# Side-chain replacements in a minibinder against 30S ribosomal protein S30

The target was 30S ribosomal protein S30 from Pseudomonadota.

Target sequence: MEVEVQARGLSAAPFLRQHARQRMKSALGRFRYSVHAVSVRLGDINGPRGGADKLCRIVVRLKNSSLVVIEELGDDIFQVIDKVADRVHQSVSRQVGRIKRNGRGGPGRPNLLDSPELLPEAV

Starting binder sequence: MTFAVVFTPSQLRRLEELRAKRNREFAAVRNDGGLGRAERRRRFREIWEGFMQEVRDMLAADERAQ

Here is the predicted structure of the unmutated complex.
């Protein structure tokens, strides 16, 4: 499982990259045989001068070619990182479970549309 | 605010188009020297919410098509 972290326009970028890398390893370590690659992008929407608007994007590529994409906006980069790490764990866990239940041998479960945590998290 | 979905190649292309639009709008706000700090923050959040609504709409339409 390869984890790549980029941080642009943020103070203490080496420390932030290490923190994000550690949180991804913690969130996804139990799924490492299902995860091909993880890309984390950290940034400040205000550019190099900085401000109160931090963005994190995570893209997880699973070995079956599925993608899980998570983005979060917030004013504290550490809280944003922690929140997206929790969400990536939940999303990958759910996707891995779906693949095991219905990907190769049967129809999907009727409650696949009952994943409101994936859809309502836009706010 | 978070979204997490399994994307088809078509959804991925559309998501990248929506992100590019969002990022152009972010840049316009960032470069507008006439905005105060509070108004800049408000404009970023409005742009973000519009982007997220477009992503939700894309996902909802694809679910009905299936």
């Amino acid at each position: 499982m390869e984890v790549e972290v980029q941080a642009r326009g943020l103070s203490a970028a080496p420390f932030l990259r290490q923190h994000a890398r550690q949180r991804m390893k913690s969130a996804l370590g139990r799924f490492r045989y299902s995860v091909h690659a993880v890309s984390v992008r950290l940034g400040d929407i205000n550019g190099p001068r900085g401000g109160a608007d931090k963005l994190c994007r995570i893209v997880v590529r699973l070995k079956n070619s599925s993608l899980v994409v998570i983005e979060e906006l917030g004013d504290d980069i550490f809280q944003v990182i922690d929140k997206v790490a929790d969400r990536v764990h939940q999303s990958v866990s759910r996707q891995v479970g779906r693949i095991k239940r219905n990907g190769r041998g049967g129809p999907g479960r009727p409650n696949l549309l009952d994943s409101p945590e994936l859809l309502p998290e836009a706010v | 605010m978070t979204f997490a979905v399994v994307f088809t190649p078509s959804q991925l292309r559309r998501l990248e188009e929506l992100r590019a639009k969002r990022n152009r709008e972010f840049a316009a706000v960032r470069n507008d020297g006439g905005l105060g700090r509070a108004e800049r923050r408000r404009r970023f959040r409005e742009i973000w919410e519009g982007f997220m609504q477009e992503v939700r709409d894309m996902l909802a339409a694809d679910e009905r098509a299936q």

All structures and outcomes reported here were computed, and none was measured.

## L12F

L12, in the binder's first helix, rested against target L67. Carrying L12F, the binder was predicted to interact far more strongly with the target than the starting design did.

The phenylalanine spanned target V59, L67 and V69, and binder P9 gained contact with target S65. The larger ring probably covered this hydrophobic patch on the target's strands more fully, outweighing the loss of backbone hydrogen bonds from binder F3 and A4 to target I70 and V69, respectively. This mutant became the parent sequence.

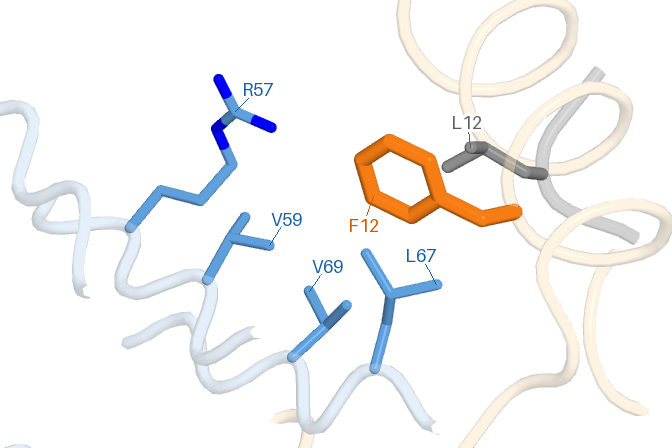
L12F, with the old side chain in gray, the new one in orange, and target R57, V59, L67 and V69 in blue. Each close-up shows one of several predicted models, with close polar atoms joined by dashes; only those that persist from model to model count as bonds in the text.

## F44W

F44, in the binder's second helix, lay against target loop residues I45, N46 and D53. Predicted binding after F44W was weaker, and the parent sequence was retained.

Tryptophan kept those contacts and added target A52, but binder R41 and R45 lost their salt bridges to target D53, and binder R41 lost its hydrogen bond to the A52 backbone. The bulkier ring may have altered how the helix sat against the loop.

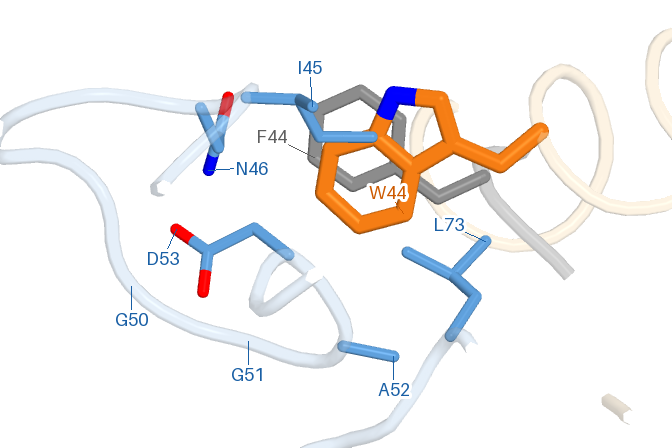
F44W beside target I45, N46, A52 and D53.

## Q11Y

Q11, near the start of the binder's first helix, contacted target P110. In the predictions, the Q11Y mutant underperformed the parent sequence by a wide margin and was set aside.

Tyrosine touched target R109 as well as P110. The contacts did not explain the decline, but they showed that reaching more of the target did not guarantee a better result.

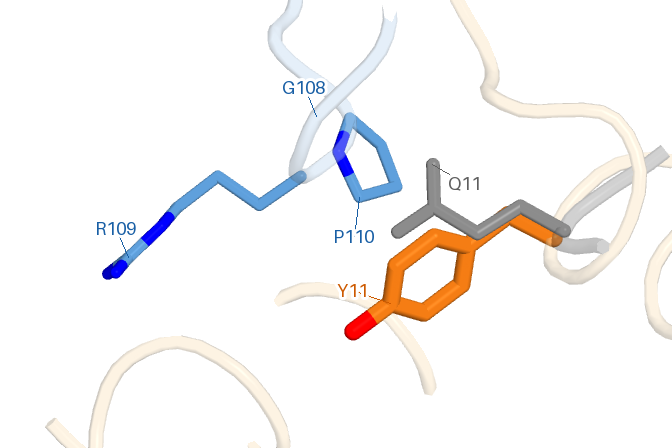
Q11Y with target G108, R109 and P110.

## R40P

R40, in the binder's second helix, only grazed target N46. Our calculations indicated that R40P disfavored complex formation, so it was not kept.

Proline made marginal contact with target N46 and R49, and binder W48 gained contact with target L118. Because proline lacks the amide hydrogen needed for helical hydrogen bonding, strain within the binder was a plausible cause.

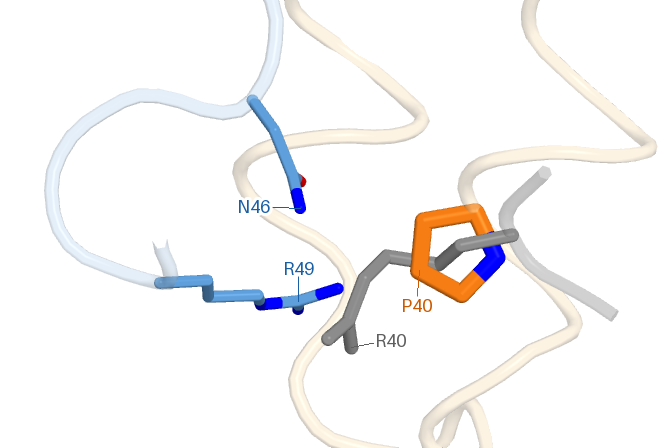
R40P near target N46 and R49.

## F44L

This replacement put leucine in place of binder F44, whose ring met target I45, N46 and D53. F44L appeared to impair modelled binding and was discarded.

Leucine retained only the contact with target D53, and binder R41 again lost its bonds to target A52 and D53. Together with F44W, this suggested that the loop suited phenylalanine's size and shape, with leucine covering too little and tryptophan taking too much room.

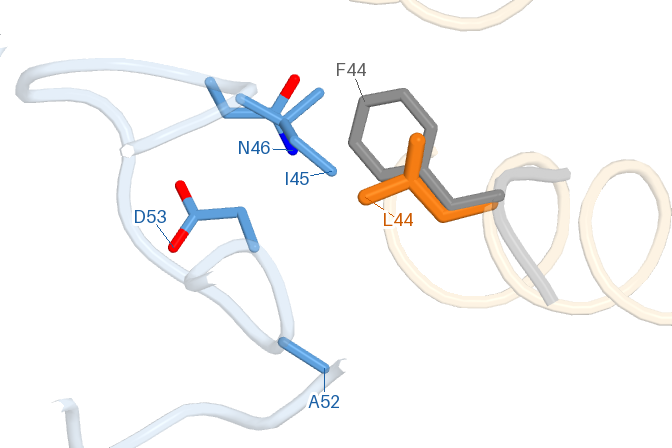
F44L beside target I45, N46, A52 and D53.

## F12I

In the parent sequence, F12 of the first helix covered target V59, L67 and V69. F12I was predicted to make the binder bind far worse, and phenylalanine stayed.

Isoleucine reached only target L67, and binder P9 lost target S65, although binder A4 gained target I70. Like the original leucine, isoleucine was hydrophobic but apparently too small to span the patch.

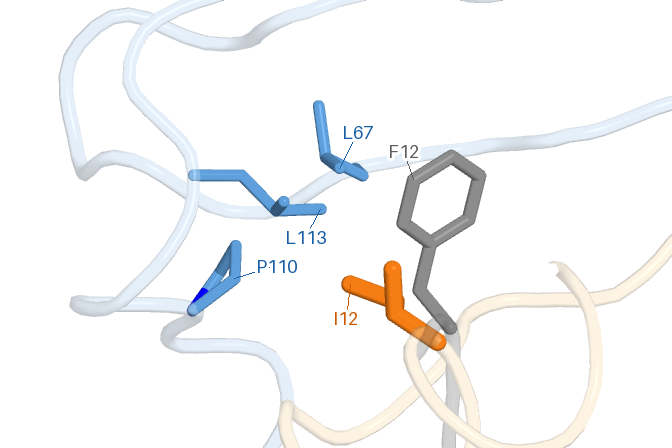
F12I, with the old binder superimposed on the new pose, near target L67, P110 and L113.

## A4F

A4, in the binder's strand, lightly touched target V69, I70, R87 and S91. With A4F, the binder formed a weaker predicted interaction than the parent sequence, which was retained.

The binder shifted, and the new ring made only glancing contacts with target V68, V69, I70, N111 and L112. Binder F3 lost its packing against target V69 and E71, and binder P9 lost target S65. The site probably could not take a large ring without displacing the strand.

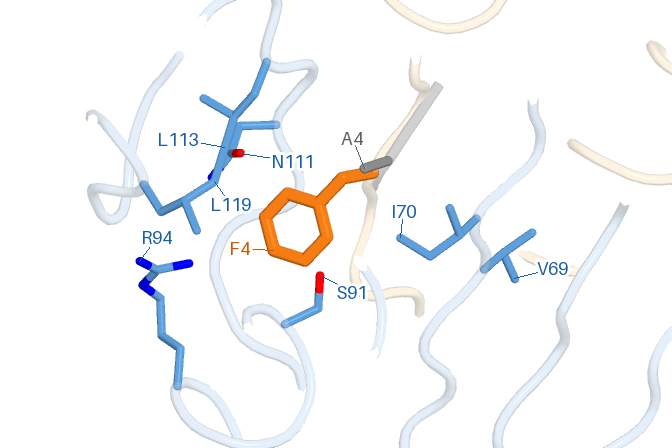
A4F among target V69, I70, S91, R94 and N111.

## F26V

F26, in the binder's first helix, leaned on target I45. Computed binding after F26V was far weaker, and the replacement was dropped.

Valine had no consistent target contact. Hydrogen bonds also disappeared between binder M1 and T2 and target E72, and between binder R41 and target A52. The short side chain likely removed a hydrophobic support at the target loop.

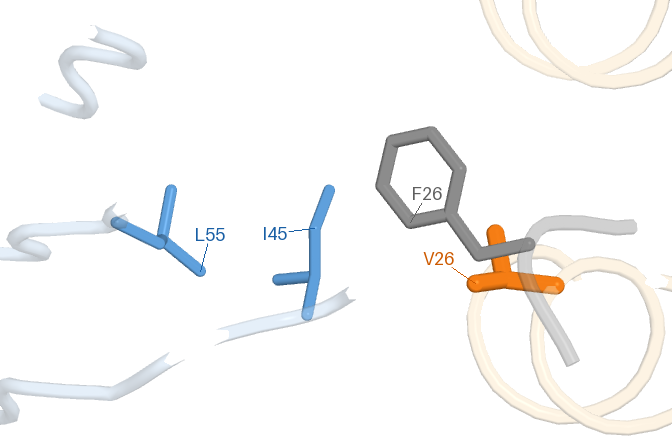
F26V with target I45 and L55.

## T8I

T8, in the loop joining the binder's strand to its first helix, contacted target P110. The T8I mutant fell far below the parent sequence in the predictions and was not carried forward.

Isoleucine met target P107 instead. Farther away, binder R45 lost its salt bridges to target D53 and D75, and binder R41 lost its hydrogen bond to target A52. A branched hydrophobic residue may have suited this junction poorly, although the contacts left the size of the effect unexplained.

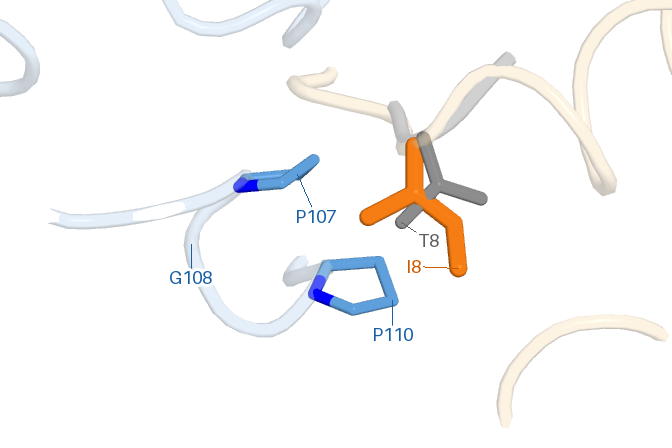
T8I near target P107, G108 and P110.

## F7V

F7, at the end of the binder's strand, paired its backbone with that of target L67 and packed against target V69. Our calculations indicated that F7V favored complex formation.

Valine kept the backbone pairing and packed against L67 itself, while binder A4 gained target I70. Valine's compact, strand-favoring shape may have fitted better near binder F12. The gain came even though binder R41 and R45 lost their salt bridges to target D53, so those bridges alone were unlikely to explain the earlier declines. F7V joined L12F in the parent sequence.

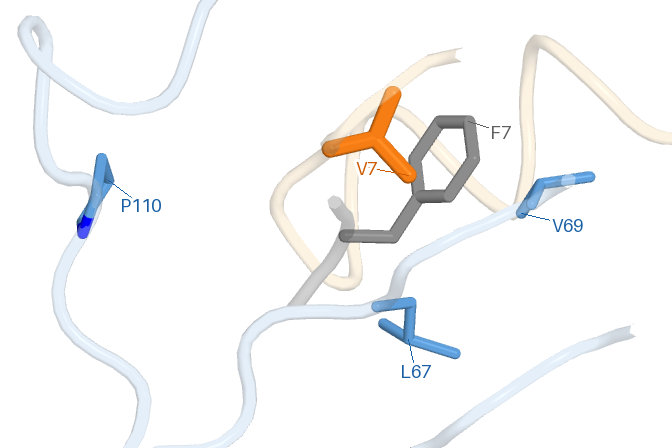
F7V with target L67, V69 and P110.

## F26V in the L12F/F7V background

In the new parent sequence, first-helix residue F26 still contacted target I45. F26V appeared to impair predicted binding here too, though less severely, and was not kept.

Valine again found no steady partner. The binder moved, losing the contacts of its A4, V7 and F44 with target I70, L67 and N46, respectively. Both backgrounds suggested that the ring helped hold the wider interface in position.

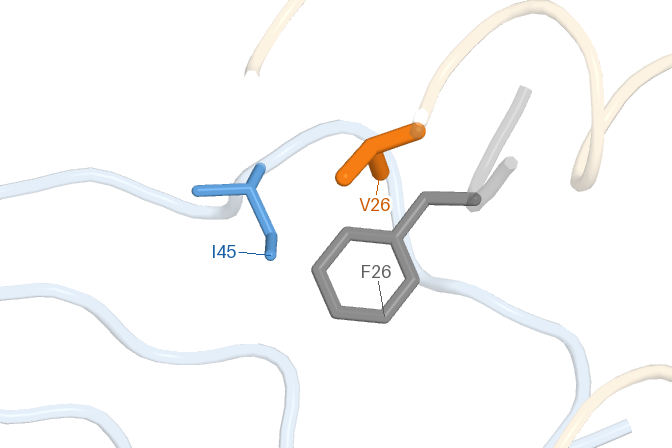
F26V beside target I45.

## V5F

V5, in the middle of the binder's strand, paired with the backbone of target V69 and touched target L118. V5F was predicted to leave the binder binding about as well as before, and valine was retained.

The backbone pairing survived, but the L118 contact was lost, as were those of binder A4 with target I70 and binder L15 with target V69. This position seemed to contribute mainly through its backbone.

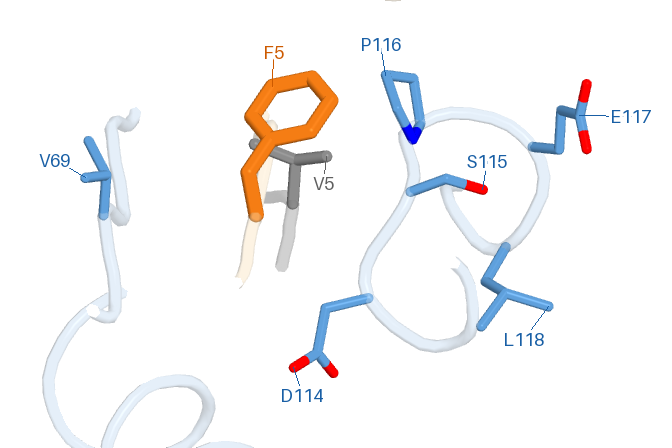
V5F with target V69, P116, E117 and L118.

## R41M

Binder R41, in the second helix, now only brushed target G51, A52 and D75. Carrying R41M, the binder formed a predicted interaction that roughly matched that of the parent sequence, which stayed unchanged.

Methionine settled against target A52, and binder L59 gained target L112, while binder A4 lost target I70. Because the arginine formed no steady salt bridge in this background, removing its charge probably cost little.

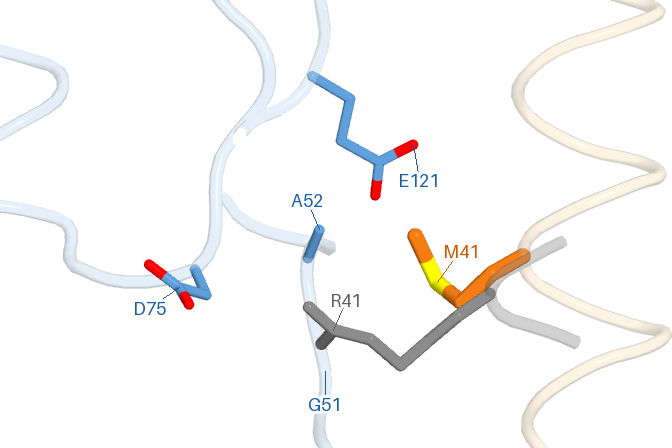
Binder replacement R41M near target G51, A52, D75 and E121.

## F3L

F3, in the binder's strand, paired with the backbone of target E71 and packed against target E71 and L118. Modelled binding after F3L was stronger.

Leucine kept the E71 interactions but not the L118 contact, and the binder repositioned. Binder R41 regained its hydrogen bond to target A52, and binder R45 formed a salt bridge with target D53 and packed against target L73. Binder M1 and A4 lost their packing against target L73 and I70, respectively. The smaller side chain may have let the second helix sit better against the target loop. F3L entered the parent sequence.

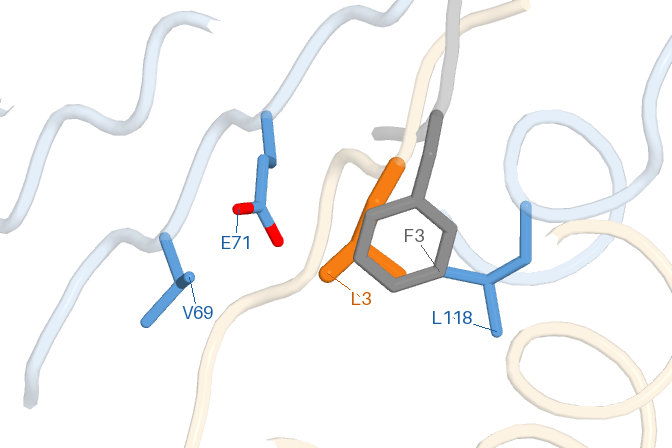
F3L with target V69, E71 and L118.

## F51Y

F51, in the binder's second helix, made only faint contact with target E71. The F51Y mutant stood about level with the parent sequence in the calculations and was not adopted.

Tyrosine packed against and hydrogen-bonded to E71. Binder W48 gained target E72, while binder L15 lost target V69. The new bond may have been offset by that loss or by the cost of stripping water from polar groups.

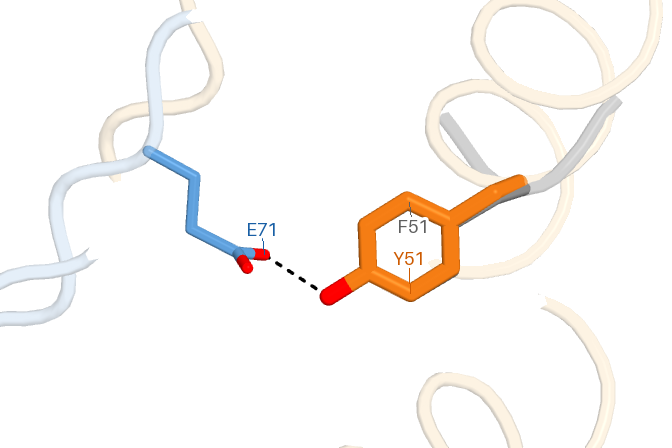
F51Y beside target E71, with the old binder superimposed on the new pose.

## E63A

E63, near the end of the binder's second helix, lay just within reach of target R109 and P110. Our calculations indicated that E63A was essentially neutral toward complex formation, and the parent sequence was kept.

Alanine made no lasting contact with the target. The glutamate had apparently contributed little, despite the opposite charge nearby.

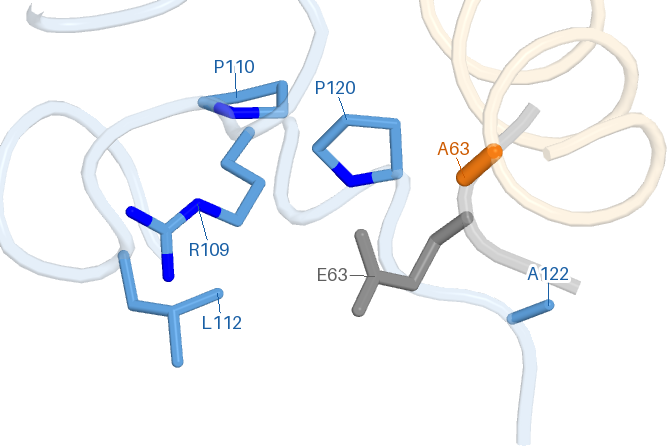
E63A near target R109, P110 and L112.

## T8K

Binder loop residue T8 contacted target P107 in this parent sequence. T8K appeared to have little effect on predicted binding and was not carried forward.

The pose changed, lysine only skimmed target L67, and binder R19 moved away from the like-charged target R41. Relief of that repulsion may have balanced the lost packing. Threonine thus seemed dispensable, with a flexible polar residue better tolerated than isoleucine, although the two were tested in different backgrounds.

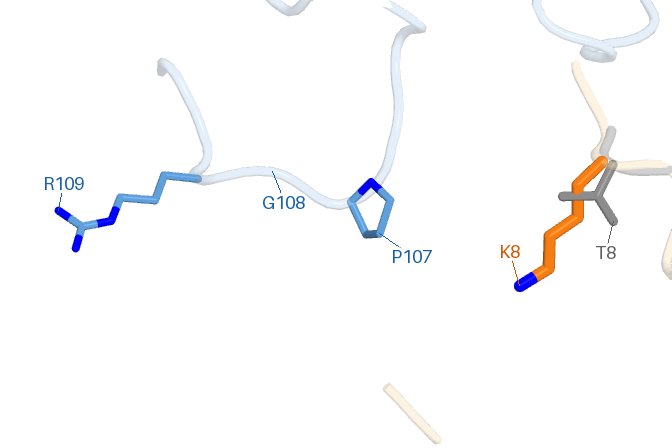
T8K with target P107, G108 and R109.

## L12F, F7V and F3L combined

The best design overall carried L12F, F7V and F3L. It was predicted to bind far better than the starting design, and its interface was modelled with confidence.

Final binder sequence: MTLAVVVTPSQFRRLEELRAKRNREFAAVRNDGGLGRAERRRRFREIWEGFMQEVRDMLAADERAQ

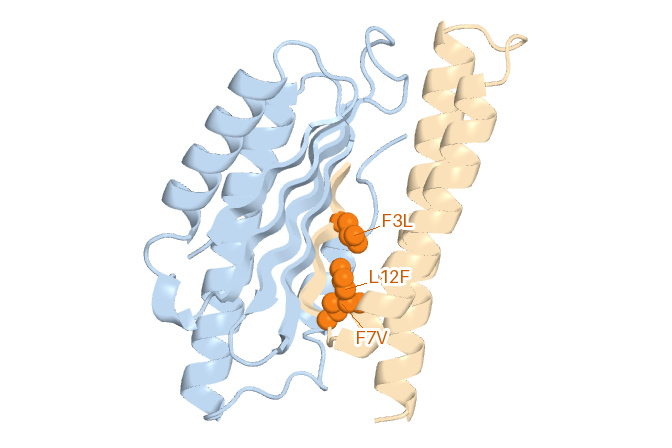
The whole final complex, with the target in pale blue, the binder in pale orange, and the side chains changed by F3L, F7V and L12F as orange spheres.

## What the predictions favored for this target

The predictions favored a binder strand paired along the target's own, with backbone hydrogen bonds from binder M1, L3, V5 and V7 to target L73, E71, V69 and L67, respectively. Modest side chains suited this strand: leucine at position 3, alanine at 4 and valine at 7 each fared better than phenylalanine, while position 5 accepted either valine or phenylalanine.

On the helices, by contrast, phenylalanine was preferred at the hydrophobic anchors tested. Binder F12 covered target V59, L67 and V69, while binder F26 and F44 held the loop around target I45. Binder W48 lay against target L55, E71 and L73 but was never varied.

Salt bridges linked binder E16 to target R57, binder R22 to target E71, and binder R41 and R45 to target D53 and D75. Their individual worth remained uncertain, and changing weakly engaged binder residues through R41M, F51Y or E63A brought no clear gain.

The predictions argued against smaller aliphatic residues at binder positions 12, 26 and 44, tryptophan at 44, isoleucine at 8, tyrosine at 11 and proline within the helix at 40.